# Mutational analysis of a nanobody against a UvrD-like helicase domain

The target is a UvrD-like helicase C-terminal domain-containing protein from Streptomyces griseoviridis, possibly represented here by a single domain. Its site combines an extended stretch near the N-terminus, neighbouring strands and a largely hydrophobic helical surface.

Target sequence: MSRTGGEPPSLIRVPNRELASRLGSETARAAQTLGSGQVAVIGPEPQLTALAEAIRVHVPAVSWGPKVDLEQKVVVLGATQSKGLEFDSVLVVDPGSLVTASPRGLNDLYVALTRSSQRLTVLCLEEVPELLAGLSA

Starting nanobody (VHH): QVQLVESGGGLVQPGGSLRLSCVDSRSISSTFMVNWYRQAPGKERELVAALFLGLSAIYADSVKGRFTISRDNAKNTVYLQMRDLKPEDTAVYYCNLLYEGPYGSGPWGQGTQVTVSS

Computed backbone of the complex, before any changes:
């Protein structure tokens, strides 16, 4: 949920080959802009380690995995890990893959979109996942 | 100067229906996600529904089965169809359209008031 007076969500669309670089730079920018608050990057579970490695190029102290340190400035989470938590700034990565990743995919996307208190950024791939492409007609 | 306008709110009895509309000066065919939020008095704004890429809809648990988000590119309008309305649905409803590129999301609109009371 965004707080009263919070900024509207924003969207960045990026080619797949640029996702790692763009995620890293946008996460660093969010952390720098935020001051003392926390940033969470929420993405599809099979990709979490790759997302964290991309972020670590720009933010060395990123935490992720089953024993993620929720006191760190920047954390990388799956949607399930983020349930019941709130962060000042959230970047949701590849919502198409979140939707298609499990039978709970739509609920997982809702959870991810509602973890922020101040700022929500959505990073979308330019390519639509194959399942969603079949629905566009 | 983007001017997003929500409309269609009003006073309705419990169990009633309303259809909210959201119009923007830009073409909605270029949006990747459209959202409806609501804000009740004294509470934070909450996500009610989102329509991803025009194909997949998500809903807050409190409104699943009762609300339907949609868009009509020919009419350049986004809708929130609300059925079986309850007093706890009373709020100001806001639309938010996520565009790619330099147009991005604009500021919040003024919203449209929905009041459900007997």
């Amino acid at each position: 949920m965004s707080r009263t007076g919070g900024e509207p969500p924003s969207l960045i669309r990026v080619p797949n080959r640029e996702l790692a670089s763009r995620l890293g730079s946008e996460t660093a920018r969010a952390a720098q802009t935020l001051g003392s608050g926390q940033v969470a990057v929420i993405g599809p579970e099979p990709q979490l380690t790759a997302l964290a490695e991309a972020i670590r190029v720009h933010v060395p102290a990123v935490s992720w995995g089953p024993k993620v340190d929720l006191e760190q400035k920047v954390v990388v989470l799956g949607a399930t890990q983020s349930k019941g938590l709130e962060f000042d700034s959230v970047l949701v990565v590849d919502p198409g893959s979140l939707v298609t990743a499990s039978p709970r995919g739509l609920n997982d996307l809702y959870v991810a979109l509602t973890r922020s208190s101040q700022r929500l950024t959505v990073l979308c791939l330019e390519e639509v996942p194959e399942l969603l492409a079949g629905l566009s007609a | 100067q983007v001017q997003l306008v929500e409309s269609g709110g009003g006073l309705v009895q419990p169990g009633g229906s309303l259809r909210l509309s959201c119009v923007d000066s830009r073409s909605i065919s270029s949006t990747f996600m459209v959202n409806w939020y609501r804000q009740a008095p004294g509470k934070e704004r909450e996500l009610v529904a989102a329509l991803f890429l025009g194909l997949s809809a998500i809903y807050a648990d409190s409104v699943k089965g009762r609300f339907t988000i949609s868009r009509d590119n020919a009419k350049n309008t986004v809708y929130l169809q609300m059925r079986d309305l309850k007093p706890e649905d009373t709020a100001v409803y806001y639309c938010n359209l996520l565009y790619e590129g330099p147009y991005g999301s604009g500021p919040w609109g003024q919203g449209t008031q929905v009041t459900v009371s007997s």

Residues are numbered sequentially along each chain, without an antibody numbering scheme. Every structure and effect on binding described here is computed, not measured. All mutations are in the nanobody, and each mutant is built on and compared with the baseline, the best design up to that point.

## 1. Y99F

Y99, in CDR3, only grazes target L11. Removing its hydroxyl with Y99F gives a mutant that ranks worse and has no reliable pose. So marginal a contact does not explain the loss.

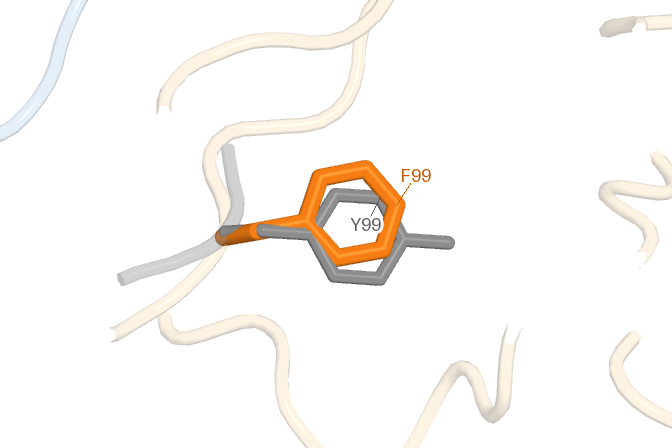
Y99F overlaid on the baseline pose, with no target residue near enough to draw; close-ups show old side chains in gray, new ones in orange and target residues in blue. In every panel, a dashed line is a polar contact in that particular model; some don't hold up in repeat predictions, and the text doesn't count them.

## 2. L55Y, I58L, N96V and P107A

In CDR2, L55 lies against target L135 and S136, and I58 against L106, L109 and Y110. In CDR3, N96 rests on target P9 and P107 skims P8.

Predicted affinity rises sharply, and all four mutations enter the baseline. Y55 meets target G96 and V99, L58 retains L109 and Y110, V96 stays on P9, and A107 remains peripheral. Nanobody G106 gains a backbone hydrogen bond to target P9 as S105 loses one. Valine plausibly suits the nonpolar proline ring better than asparagine, although no single mutation can be credited.

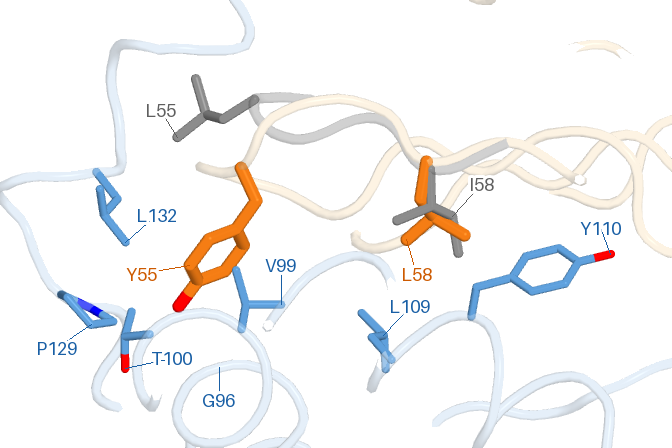
L55Y and I58L with target G96, V99, L109 and Y110.

## 3. Y55L, V96N, G106S and A107P

Three reversions affect Y55 (on target G96 and V99), V96 (on P9) and A107 (near P8), while G106S alters the residue hydrogen-bonded to P9.

The mutant ranks far worse, with no dependable pose. A polar group returns beside the target's proline, and serine may disturb a backbone geometry that glycine allows.

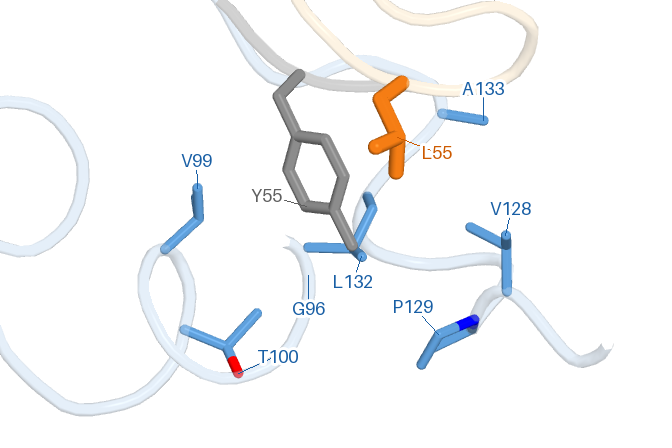
Y55L with target G96, V99 and L132.

## 4. F32L, F52I, Y55V and Y99N

Four aromatic residues are replaced: F32 in CDR1, on target L11 and R13; F52 in CDR2, on P95 and C124; Y55, on G96 and V99; and Y99, at the edge of L11.

The combination is predicted to be severely damaging, and its placement is uncertain. Smaller side chains may leave too little surface for packing.

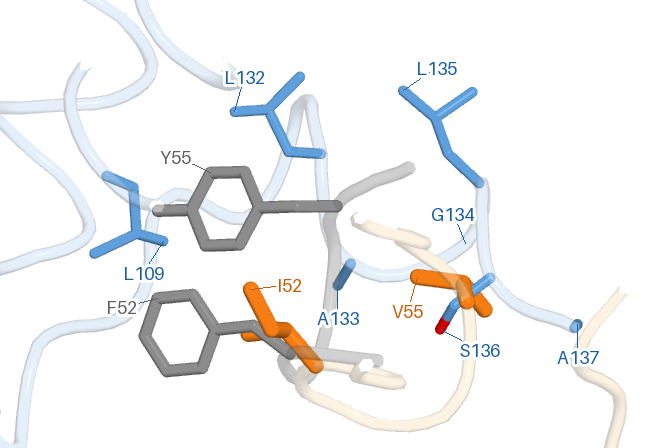
Y55V and F52I overlaid on the baseline pose, with target L109, L132 and L135.

## 5. F32L, Y59I, Y99T and G104E

F32 covers target L11 and R13. The other three make only glancing contacts: Y59 with target Y110, Y99 with L11, and G104 with S10 and L11.

Predicted affinity falls steeply, and no trustworthy pose emerges. Lost aromatic packing or a charge near the target's strand could each be responsible.

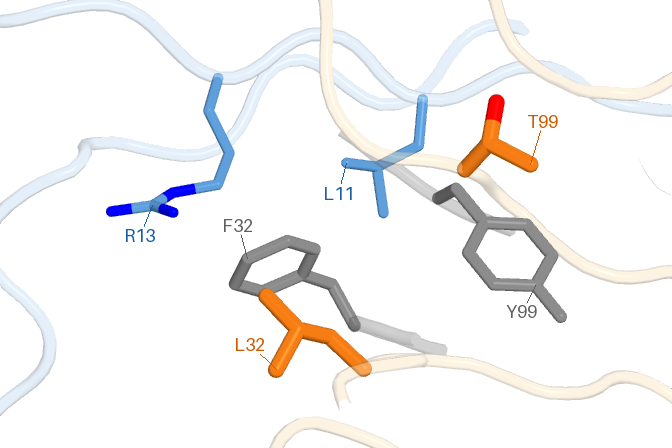
F32L and Y99T overlaid on the baseline pose, with target L11 and R13.

## 6. L58D and G106F

L58 sits against target L109 and Y110, and G106 bonds to the backbone of P9.

This pair underperforms badly in silico, without a convincing pose. Both changes are chemically suspect: aspartate is costly to bury among hydrophobic residues, and phenylalanine adds bulk where two backbones meet.

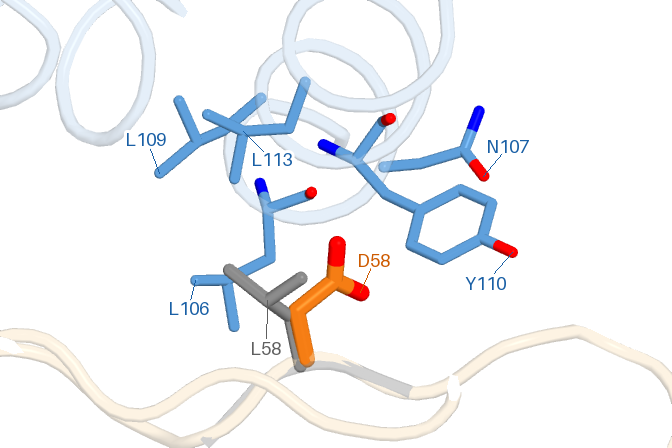
L58D overlaid on the baseline pose, with target L106, L109 and Y110.

## 7. N35S and S105T

N35, in CDR1, lightly touches target P9, while S105, in CDR3, brushes P9 and S10.

Although conservative, the mutations are expected to reduce affinity greatly. T105 settles on target S10, but S35 makes no lasting contact. Nanobody L47 loses its backbone hydrogen bond to target Y110, F32 leaves R13, and F52 trades C124 for L109. These dispersed changes suggest that the binder sits differently.

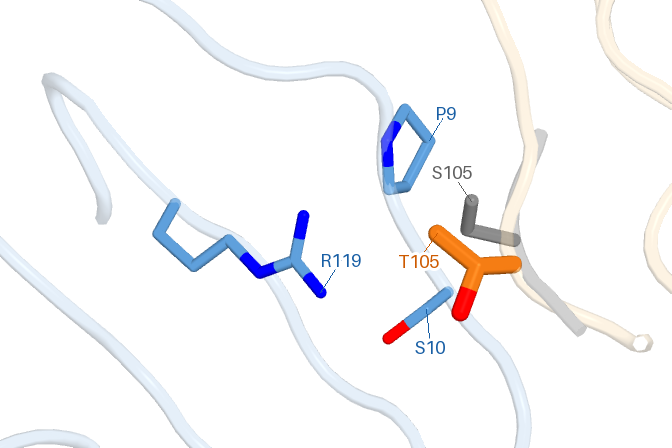
S105T with target P9 and S10.

## 8. F52L, G54T, A57S and Y59M

Of these CDR2 residues, only F52 is firmly engaged, on target P95 and C124. G54 skims target L132, L135 and S136, A57 skims L106, and Y59 skims Y110.

The mutant ranks much worse and cannot be placed reliably. As in mutant 4, the ring at 52 is gone, which hints at its value without isolating it.

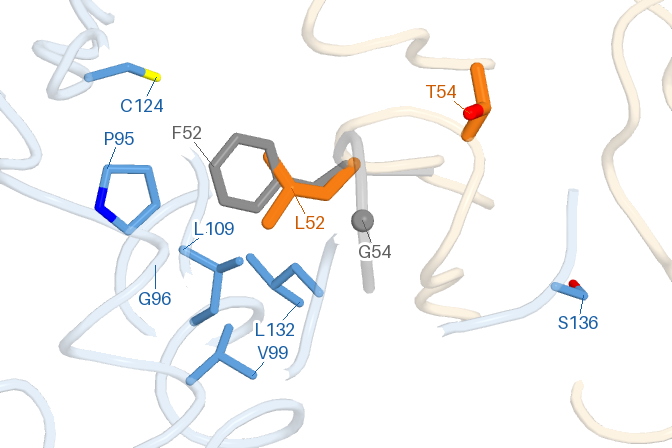
F52L and G54T with target P95, C124 and L132.

## 9. P102E

P102, in CDR3, has no persistent contact with the target. Replacing it with glutamate is predicted to be highly damaging.

E102 just reaches target L11, nanobody F52 shifts from C124 to G96, V99 and L109, and the bond between nanobody G106 and target P9 disappears. Proline may hold the loop in shape, though the added charge could also matter.

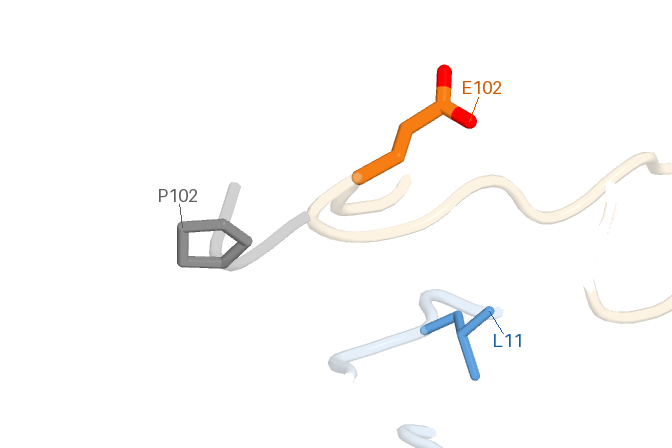
P102E with target L11, the baseline overlaid on the mutant's pose.

## 10. N35M

N35 makes only slight contact with target P9. With methionine here, the mutant outperforms the baseline in silico and replaces it.

M35 packs against both P9 and L113 of the target. Its long, flexible, nonpolar side chain probably fills a space that asparagine, like the serine of mutant 7, is too short and polar to occupy well.

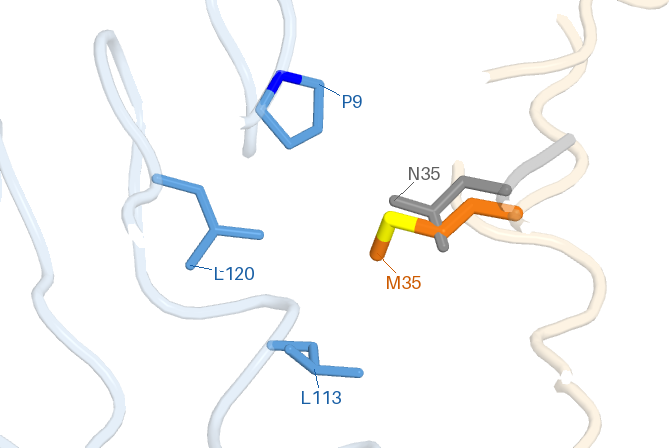
N35M with target P9, L113 and L120.

## 11. S30N, L53R, Y55L and V96N

S30 in CDR1 and L53 in CDR2 make no steady contact, whereas Y55 rests on target G96 and V99, and V96 on P9.

Predicted affinity falls markedly, and the pose is unresolved. Y55L and V96N also occur together in mutant 3, so either could contribute, as could the new charge at 53.

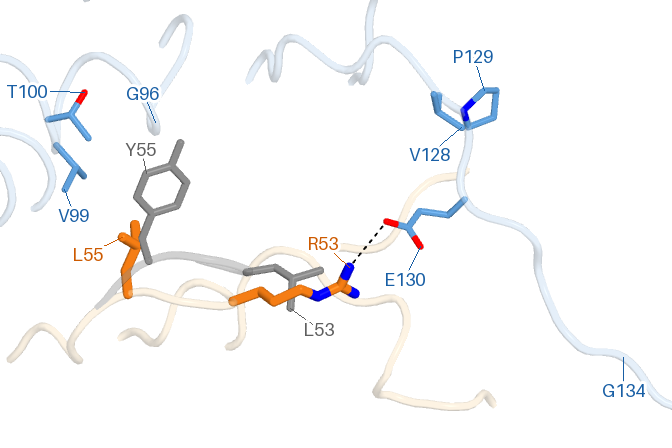
Y55L and L53R with target G96, V99 and P129.

## 12. F32A, L58F, V96Y and A107V

In this baseline, F32 contacts target R13, and L58 spans L106, L109 and Y110. V96 lies on target P9 and A107 grazes P8.

The mutant underperforms by a wide margin and finds no credible pose. Aromatic rings may overfill the aliphatic positions 58 and 96, while alanine gives up the packing at 32.

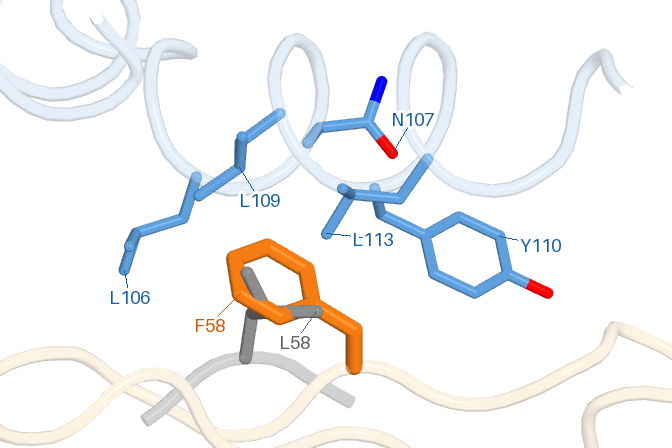
L58F with target L106, L109 and Y110.

## 13. M35N, L53R, L58T and A107P

M35 bridges target P9 and L113, and L58 covers L106, L109 and Y110. L53 has no stable partner, and A107 is marginal to target P8.

A large drop in affinity is expected, with no reliable pose. Reversing the gain of mutant 10 probably contributes, and threonine offers the target's helix less hydrophobic surface.

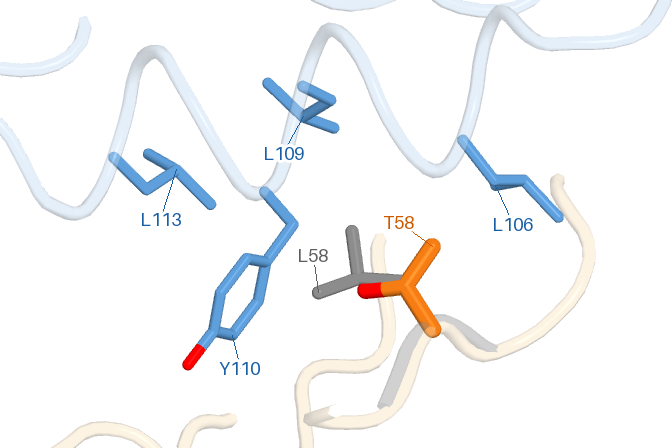
L58T overlaid on the baseline pose, with target L106, L109 and Y110.

## 14. L58I, L98I, E100D and G106N

L58 contacts target L106, L109 and Y110. In CDR3, L98 runs along target P9, S10 and L11, E100 forms a salt bridge with R13 near the like-charged E126, and G106 bonds to P9.

The mutant ranks far worse. D100 preserves the salt bridge, but I58 loses target L109, I98 keeps only L11, and N106 forfeits the backbone bond. The L47 bond to target Y110 and the F32 contact with R13 also vanish. Side-chain shape appears to matter even where hydrophobicity is conserved.

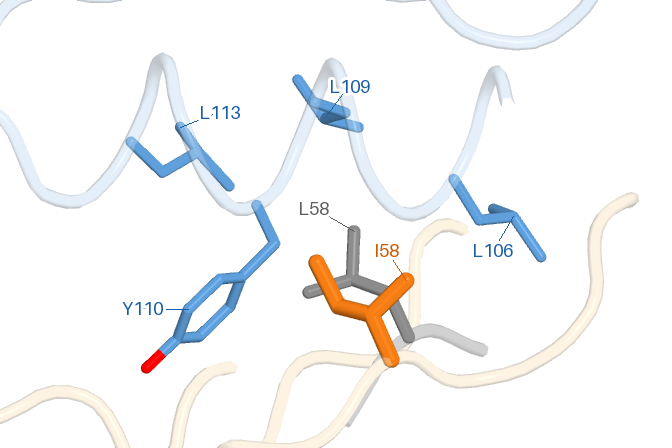
L58I with target L106, L109 and Y110.

## 15. L53S, Y55N, V96I and E100S

L53 lacks a steady contact, Y55 meets target G96 and V99, V96 meets P9, and E100 pairs with R13.

The set is predicted to be tolerated, ranking about level with the baseline, which is retained. S53 and N55 make no lasting contact, S100 loses the salt bridge, and I96 stays on target P9. Nanobody F32 moves from target R13 to P95 and C124, and M33 gains L113. Neither the tyrosine nor the salt bridge seems essential, although the new packing may compensate.

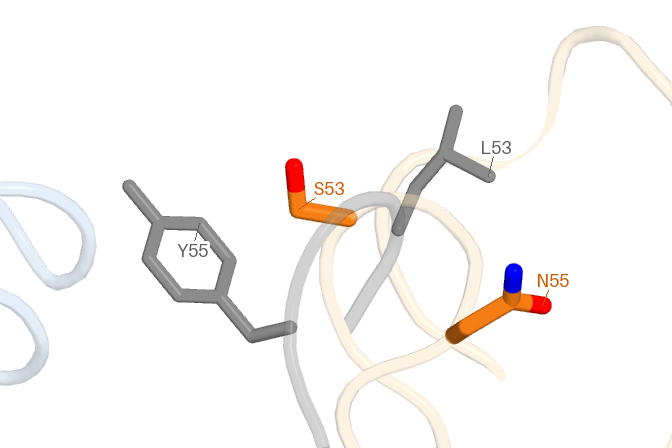
Y55N and L53S, with the baseline overlaid on the mutant's pose and no target residue near enough to draw.

## 16. Y55L and S56P

Y55 lies on target G96 and V99, and its CDR2 neighbour S56 just reaches L106.

The pair is expected to enhance affinity and is carried forward. L55 packs against target P95 and G96, P56 against L106, and nanobody F52 gains L109 and L113. Proline may stiffen the loop while adding nonpolar surface, though the two effects of the pair are not separated. Leucine at 55 is thus unlikely to be the sole cause of the losses in mutants 3 and 11.

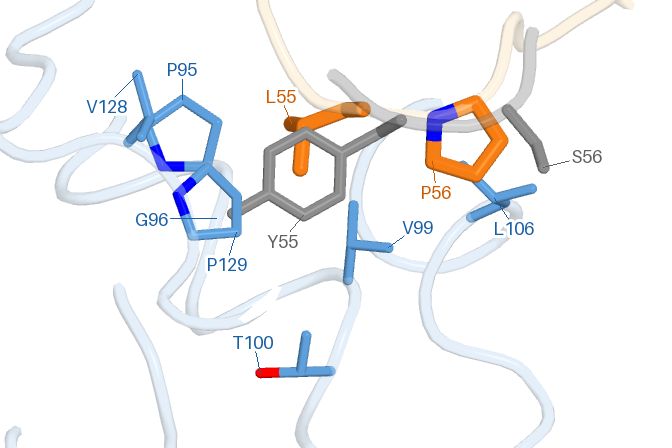
Y55L and S56P with target P95, G96 and L106.

## 17. F32L, L58Q, V96R and L98M

F32 contacts target L11 and R13; L58 contacts L106, L109 and Y110; V96 contacts P9; and L98 contacts P9, S10 and L11.

Predicted affinity falls substantially, and the nanobody adopts a different pose. L32 keeps its partners and M98 retains target P9 and L11, but Q58 shifts to V99 and L106, and R96 disengages. Polar side chains at two hydrophobic contacts are the likeliest cause.

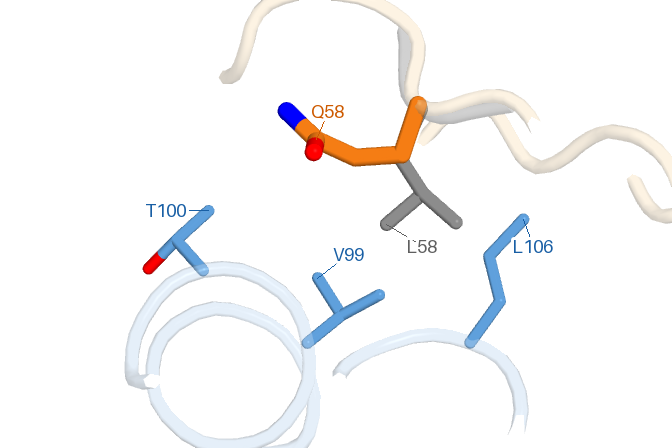
L58Q with target V99, T100 and L106, the baseline overlaid on the mutant's pose.

## What the predictions favor

The best design is mutant 16, which ranks far better than the start and has a confidently predicted interface. It carries N35M, S56P, I58L, N96V and P107A, with position 55 restored to leucine.

Final nanobody: QVQLVESGGGLVQPGGSLRLSCVDSRSISSTFMVMWYRQAPGKERELVAALFLGLPALYADSVKGRFTISRDNAKNTVYLQMRDLKPEDTAVYYCVLLYEGPYGSGAWGQGTQVTVSS

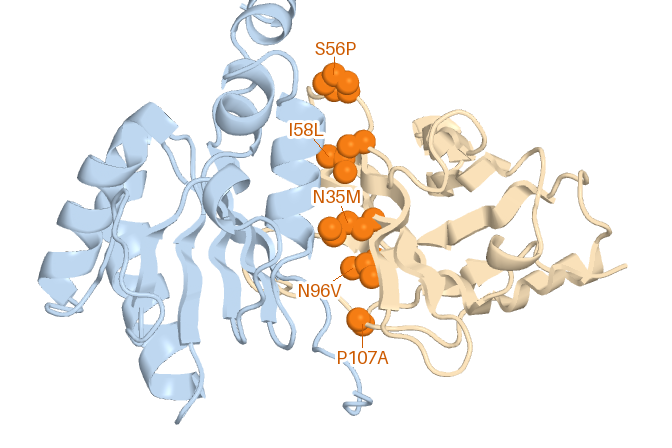
The final complex, with the target in pale blue, the nanobody in pale orange and side chains differing from the start as orange spheres.

Along the target's N-terminal stretch, the predictions favor nonpolar packing around P9: methionine at nanobody position 35, valine or isoleucine at 96, and leucine at 98, supported by framework Y37 and W108. Nanobody G104 and G106 form backbone hydrogen bonds with target L11 and P9, and F32 covers L11 and R13. The salt bridge from E100 to target R13 appears more negotiable.

On the helical surface, they favor F52 against target P95, L109 and L113, proline at 56 against L106, and leucine at 58 across L106, L109 and Y110. Framework L47 adds packing and a backbone bond to target Y110, while position 55 accepts varied side chains.

The predictions argue against Y99F and P102E, even though the original residues hardly touch the target. On the weaker evidence of combined mutations, they also discourage polar or aromatic side chains at 58 and 96, smaller ones at 32 and 52, and replacement of G106.